The target is an anti-sigma factor antagonist from bacteria, shown as a sequence that may be one domain of the protein.

Target, numbered along the chain shown: MGAILNTTAFVSDKVQTNGDISVIKVKGYLDATTSEELDSKIDEMLKAKHFNIIVDLHEVEYVSSMGWGVFLSKIRDVRMNDGDLKLARMQPDVYEVYRVLEFELFLKSYDTLAEAIAGFSRNGHAIS

Starting nanobody, numbered sequentially rather than by an antibody scheme: EVQLVESGGGLVQPGGSLRLSCAASGVTSRARYKGWFRQAPGKGREFVATHSSDGSTDRTNYADSVKGRFTISRDNAGNSVYLQMNSLRAEDTAVYYCLFGQKVPGGPSRYDPYWGQGTQVTVSS

This is the structural model for those sequences.
Amino acid sequence: MGAILNTTAFVSDKVQTNGDISVIKVKGYLDATTSEELDSKIDEMLKAKHFNIIVDLHEVEYVSSMGWGVFLSKIRDVRMNDGDLKLARMQPDVYEVYRVLEFELFLKSYDTLAEAIAGFSRNGHAIS
Amino acid sequence: EVQLVESGGGLVQPGGSLRLSCAASGVTSRARYKGWFRQAPGKGREFVATHSSDGSTDRTNYADSVKGRFTISRDNAGNSVYLQMNSLRAEDTAVYYCLFGQKVPGGPSRYDPYWGQGTQVTVSS
Repeated sequence: MGAILNTTAFVSDKVQTNGDISVIKVKGYLDATTSEELDSKIDEMLKAKHFNIIVDLHEVEYVSSMGWGVFLSKIRDVRMNDGDLKLARMQPDVYEVYRVLEFELFLKSYDTLAEAIAGFSRNGHAIS
Repeated sequence: EVQLVESGGGLVQPGGSLRLSCAASGVTSRARYKGWFRQAPGKGREFVATHSSDGSTDRTNYADSVKGRFTISRDNAGNSVYLQMNSLRAEDTAVYYCLFGQKVPGGPSRYDPYWGQGTQVTVSS
């Protein structure tokens, strides 16, 4: 069973950033096919000027090399538009790969959606 | 300004070999994280191989699809990274991009990836 992408955009009056915070929920496997879908979804968000992106990985069992490539290929474009692409709620096996491949150098990860959302705080001194 | 220039791509038959090179200029410190990614037509960018140093040992990692066939290496004298590609297959056809991780000044400790413009590798009989 491949991954299923569900996208939820929401506005939080407690977090002021360069725009609304968008959450992409992914389920299952980020394999070659579903990674292409995620890549396209992020491009659509950037085109629509949504630069505050959280990818919720709570229900993701596996991230392929192409899945990681999506995140790394997008992060500079997002940051050049004064935003960020944040990962949230990785399962232990996915988190282990993230650490072993040292992607934490490039990508911020959070244990909860609330913490990820707070990472977009205007107070920015502690986060971002 | 960081500038990365890839070279060494070309047309090769299945089973052949190529060696890709990537030279960096404009780096403010020796890059600690280097890598190769590739992008086949109509597909997303895929990590291929990475190299990092923690000051005492080097670490290398490979995508499963290239393990045993590709080797990443570096030149300590300059900011260069290499990819030796052996036993090439049609599936390896892609534009290959090098990546250098550069630390972001003034903020929380993190790195931004900087990409080259790519070099085409075509594996075809």

Every structure and every effect on binding described here is computed from models, and none has been tested by experiment.

The first candidate carries the mutations Y33→D, G101→N and P113→V. Its predicted binding falls far below that of the reference, the starting design, and the model finds no placement it can trust. In the reference, Y33 in CDR1 hydrogen-bonds to the backbone of the target's L101 and packs against E102, L105 and F106, while P113 in CDR3 rests on I75, R76 and F106. Aspartate probably suits this position poorly, since it brings negative charge near E102 and gives up an aromatic ring, but the three mutations cannot be separated.

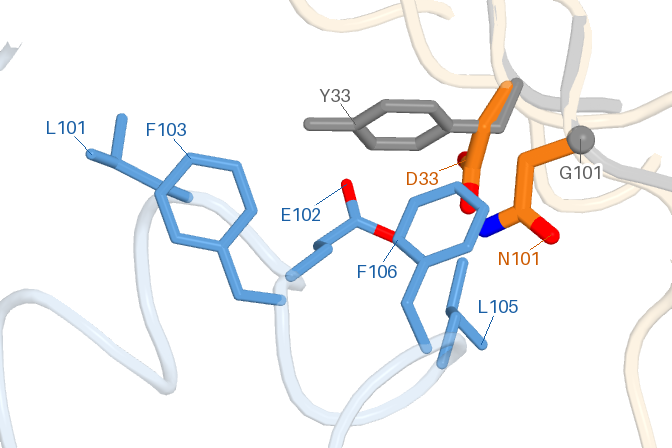
Y33→D and G101→N, with the variant laid onto the earlier design's pose, near target residues L101, E102, F103, L105 and F106; the old side chains are gray, the new ones orange and the target's residues blue. Only one of the repeated predictions is pictured each time, with dashes for its possible hydrogen bonds; only those that persist from model to model count as bonds in the text.

The second candidate combines Y111→W and D112→K, both in CDR3. It scores far below the unchanged reference. Y111 had paired backbone to backbone with the target's L105 and packed on L105 and F106; W111 keeps only the packing on L105. D112 had formed a salt bridge with the target's R79, which K112 cannot make because lysine is also positive. The pose shifts as well, and P113 loses I75.

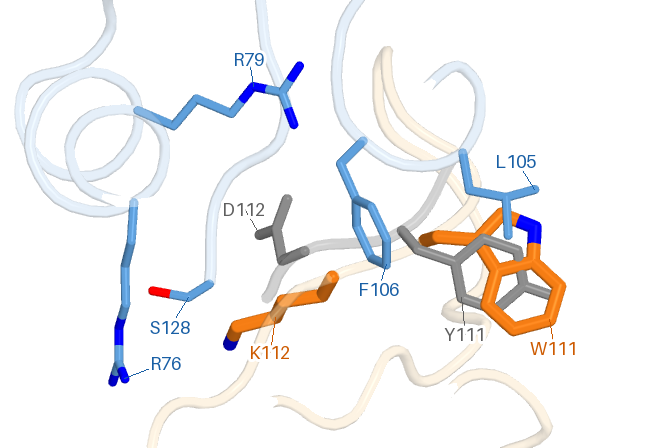
Y111→W and D112→K, with target residues R76, R79, L105, F106 and S128.

The third candidate has Y33→K and Y114→F. Predicted binding is reduced, though less drastically. K33 still hydrogen-bonds to the backbone of L101 and packs on F103, L105 and F106 of the target, and F114 still packs on R76, as Y114 did. D112 gains a salt bridge with R76, but Y111 loses its backbone pairing with L105. That loss may contribute, as may the replacement of an aromatic ring with a charged chain at position 33.

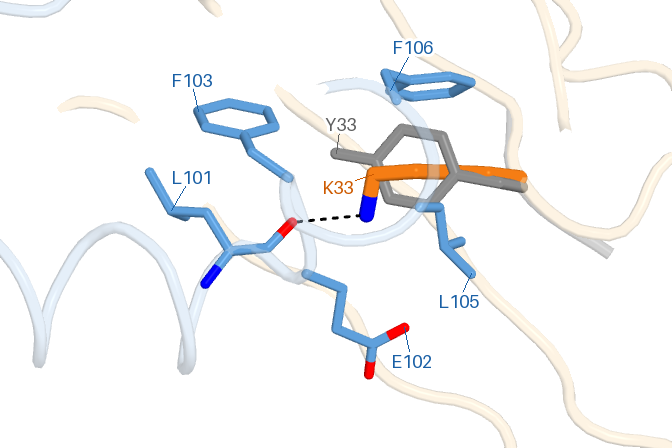
Y33→K, with target residues L101, E102, F103, L105 and F106.

In the fourth candidate the mutations are S52→Y in CDR2 and L99→Q and P108→E in CDR3. By the model it is much less likely to bind than the reference, and it sits differently on the target. S52 had hydrogen-bonded to the target's E102; Y52 has no steady contact. Q99 hydrogen-bonds to the target's R99, and E108 packs on K108. These new polar contacts evidently do not make up for the old arrangement.

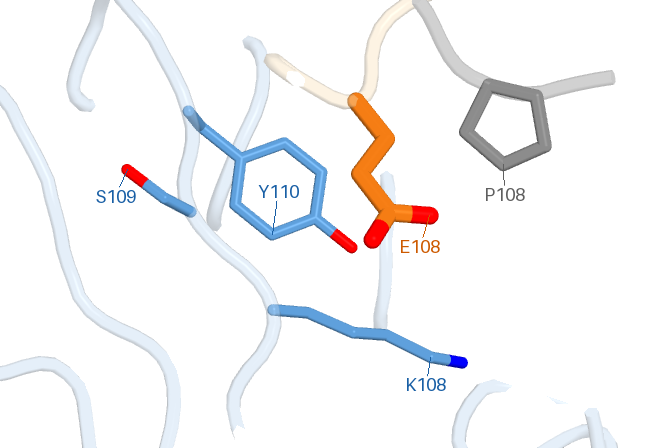
P108→E, with the old binder laid onto the new pose, near target residues K108, S109 and Y110.

The fifth candidate brings together Y33→D, P113→D and Y114→R. It is predicted to weaken binding greatly, again without a dependable pose. Two acids replace residues that had packed on the target's F106, so lost nonpolar contact is a plausible cause. Arginine at 114 is tested here only alongside those acids, which leaves its own effect unknown.

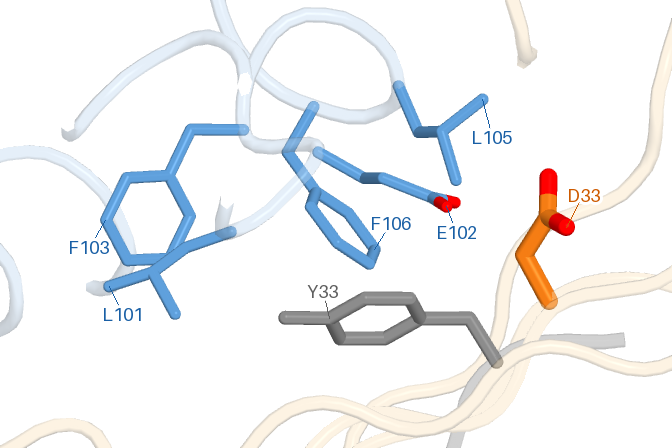
Y33→D, with target residues L101, E102, F103, L105 and F106.

The sixth candidate pairs Y111→M with P113→Y. Predicted binding is again far poorer, and the modelled placement is unreliable. The reference has a tyrosine at 111 against L105 and F106 and a compact proline at 113 against I75, R76 and F106. The candidate removes the aromatic ring from the first position and puts a much larger side chain at the second; either change could be responsible.

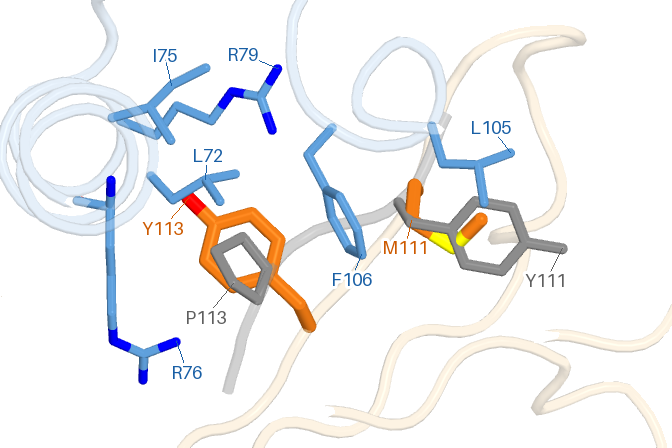
P113→Y and Y111→M, with target residues L72, I75, R76, R79, L105 and F106.

The seventh candidate carries S52→D and R110→K. It scores below the reference. D52 replaces a hydrogen bond to the target's E102 with a negative charge beside that same acid, while K110 remains a positive charge near the target's R79 and loses the packing that R110 had there. Repulsion between like charges is a reasonable explanation at both sites.

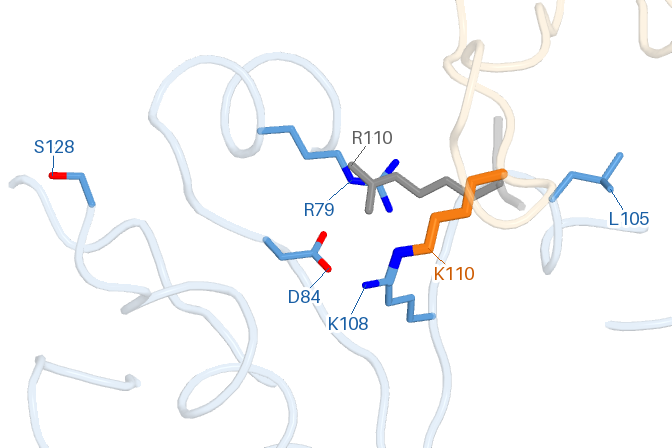
R110→K, with target residues R79, D84, L105, K108 and S128.

The eighth candidate combines S109→N and R110→L, neighbours in CDR3. Predicted binding is improved, and both mutations are carried into the new reference. N109 makes only slight contact with the target's L105. L110 moves from R79 to pack on K108, and the removal of a positive charge from beside R79 probably helps.

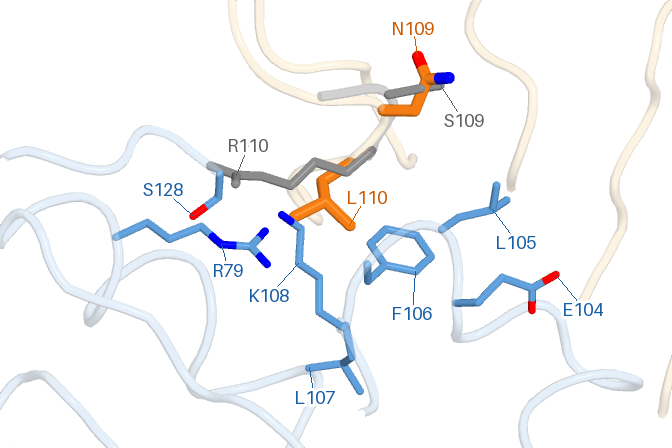
R110→L and S109→N, with target residues R79, E104, L105, F106, L107, K108 and S128.

The ninth candidate adds G101→D and V104→F to that reference. It is predicted to bind less well. Both new side chains gain contacts, D101 with the target's F106 and F104 with R79, where the originals had little or none. The contacts therefore do not explain the result.

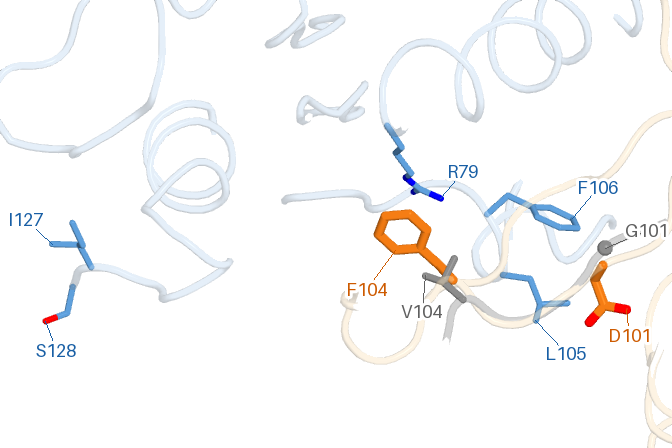
G101→D and V104→F, with target residues R79, L105, F106, I127 and S128.

The tenth candidate has L110→G, P113→A and Y114→F. The model places it below the reference. G110 loses the packing on the target's K108, A113 keeps F106 but loses L72 and I75, and F114 only grazes R76. Smaller side chains at 110 and 113 leave less surface for contact, which fits the decline.

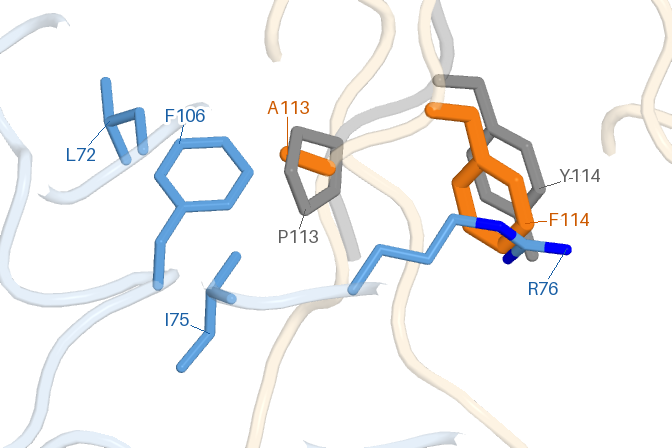
P113→A and Y114→F, with target residues L72, I75, R76 and F106.

The eleventh candidate introduces G101→L and P108→E. Its predicted binding drops sharply. L101 of the binder packs on the target's L105 and F106, yet Y33, Y111 and P113 all lose their contact with F106. The bulk of leucine may crowd out these neighbours; E108 only brushes I127 and S128.

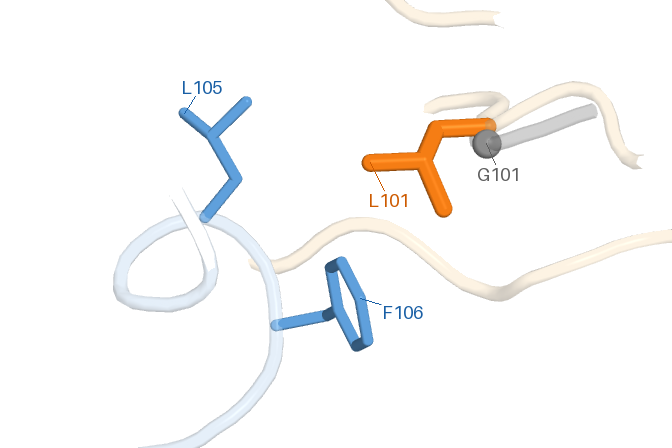
G101→L, with target residues L105 and F106.

The twelfth candidate carries K34→M in CDR1, S52→G in CDR2 and L110→E in CDR3. It scores above the reference and replaces it, so all three mutations are kept. E110 retains the packing on the target's K108 and adds a salt bridge, a sensible match of opposite charges. G52 gives up the hydrogen bond to E102, and position 34 has no steady target contact before or after. No variant shows which mutation matters most.

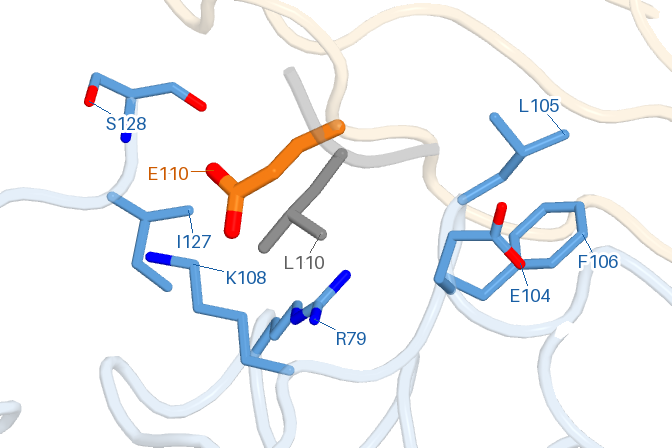
L110→E, with target residues R79, E104, L105, F106, K108, I127 and S128.

The thirteenth candidate joins R32→M and G52→Y. It is far less likely to bind, by the model. R32 in CDR1 had formed a salt bridge with the target's E102 and packed on L105; M32 has no steady contact. Y52 packs on both residues, but an uncharged ring cannot replace the salt bridge, and R59 also loses E102.

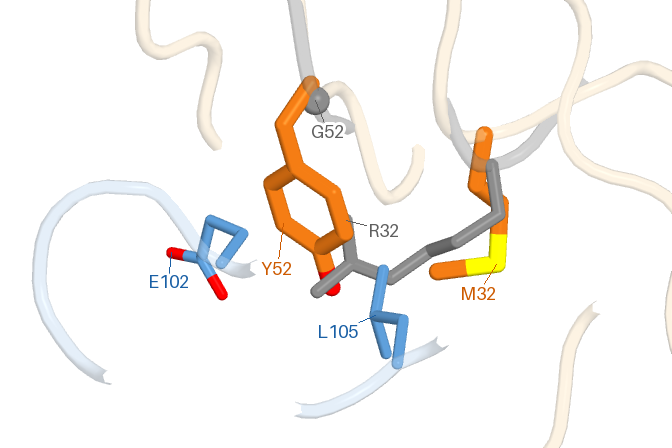
G52→Y and R32→M, with target residues E102 and L105.

The fourteenth candidate has Y33→F and G52→S. Predicted binding is essentially unchanged, and the reference stands. F33 lacks the hydroxyl and loses the hydrogen bond to the backbone of L101, but it packs on E102, F103, L105 and F106. S52 regains a hydrogen bond to E102, and N109 gains one to R79, while E110 loses K108. Gains and losses may roughly cancel.

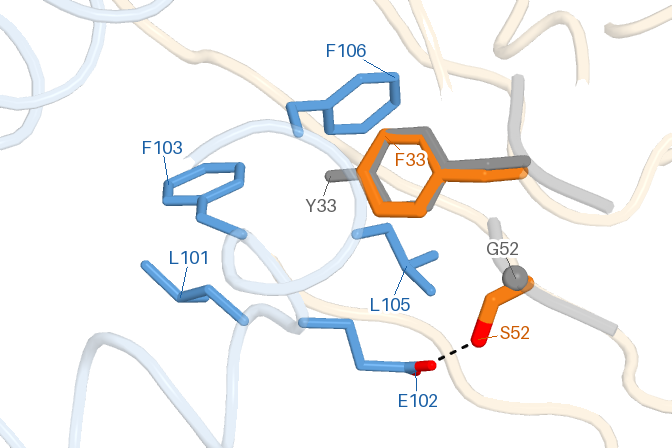
Y33→F and G52→S, with target residues L101, E102, F103, L105 and F106.

In the fifteenth candidate the mutations are R32→P and G52→V. Binding is predicted to be much weaker. P32 makes no steady contact, so the salt bridge to the target's E102 is gone again, and V52 offers only nonpolar packing on that acid. Y33 also loses its hydrogen bond to L101 and its packing on E102.

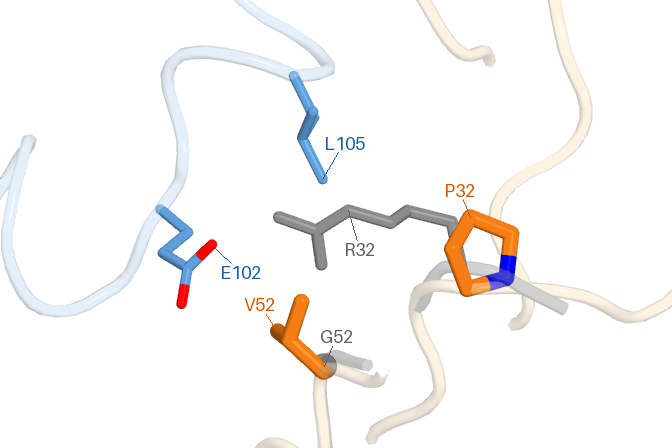
R32→P and G52→V, with target residues E102 and L105.

The sixteenth candidate combines G106→Y, N109→W and P113→V. It falls below the reference. W109 packs on the target's R79, G83 and D84, and V113 keeps I75 and F106 while its backbone hydrogen-bonds to R76. Against this, E110 loses its packing on K108, Y111 its backbone pairing with L105, and D112 its salt bridge with R79. The large tryptophan may disturb these neighbours.

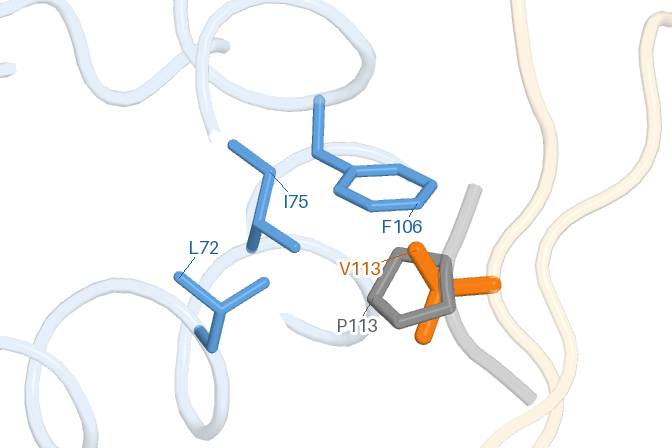
P113→V, with target residues L72, I75 and F106.

The seventeenth candidate contains V104→L and G107→P. The model sees no real difference from the reference, which is retained. L104 barely meets the target's R79, P107 has no steady contact, and P113 gains L72. Little changes at the interface, in keeping with the result.

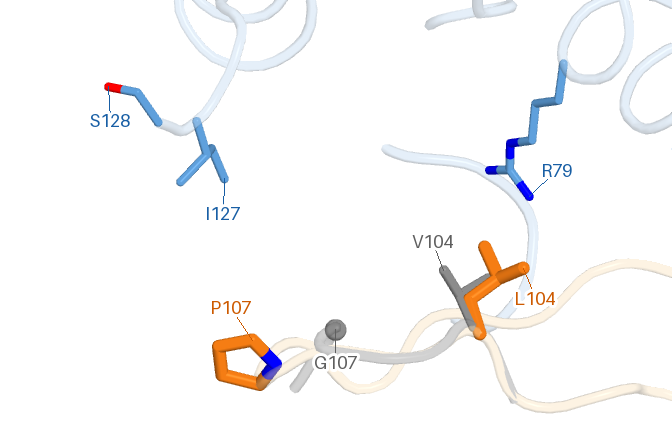
V104→L and G107→P, with target residues R79, I127 and S128.

The eighteenth candidate brings in T50→G in CDR2 and Y114→R in CDR3. It is predicted to strengthen binding, and both mutations are adopted. Position 50 has no steady target contact in either form. R114 packs on the target's R76 as Y114 did, despite the like charge, and Y33 loses its hydrogen bond to L101. F37 gains F103 and W115 gains S73, but the contacts do not clearly account for the improvement.

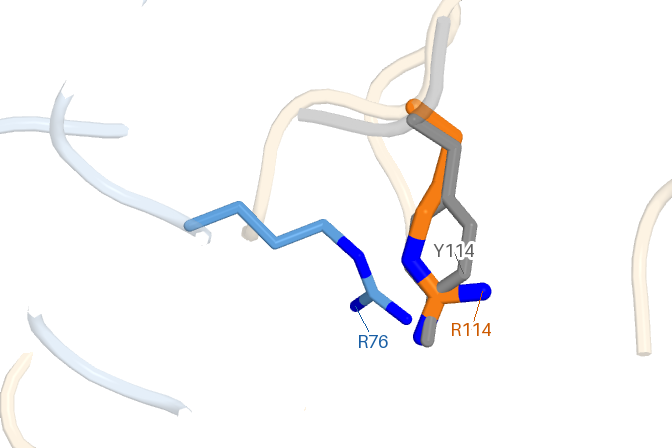
Y114→R, with target residue R76.

This last candidate is the best overall, with predicted binding far above that of the starting design. It differs from the start by K34→M, T50→G, S52→G, S109→N, R110→E and Y114→R.

Best design: EVQLVESGGGLVQPGGSLRLSCAASGVTSRARYMGWFRQAPGKGREFVAGHGSDGSTDRTNYADSVKGRFTISRDNAGNSVYLQMNSLRAEDTAVYYCLFGQKVPGGPNEYDPRWGQGTQVTVSS

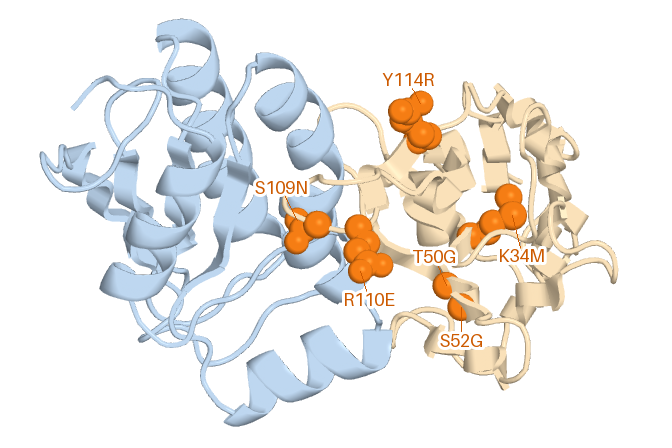
The whole final complex, with the target in pale blue, the binder in pale orange and the side chains that differ from the start as orange spheres.

Because every candidate combines mutations, the lessons are what the predictions favor, not isolated effects. The target's E102, L105 and F106 appear to want an aromatic residue at 33: tyrosine and phenylalanine are tolerated, while candidates with aspartate or lysine fare worse. R32 is best kept for its salt bridge with E102, and position 52 best kept small, as glycine or serine; aspartate, tyrosine and valine all appear in weaker candidates. In CDR3, Y111 supplies an aromatic ring and backbone pairing with L105, D112 an acid for R79, and P113 a compact nonpolar surface for L72, I75 and F106. Every replacement tried at these three positions accompanies a decline. Position 110 favors leucine or, later, glutamate, which can pair with K108; lysine and glycine do less well. Glycine at 101 and proline at 108 are also best left alone. Arginine at 114 belongs to the best design, though its like charge near R76 makes it a result to accept cautiously rather than a rule. The main things to avoid are acids beside E102, added positive charge beside R79, and bulky side chains that cost their neighbours the contact with F106.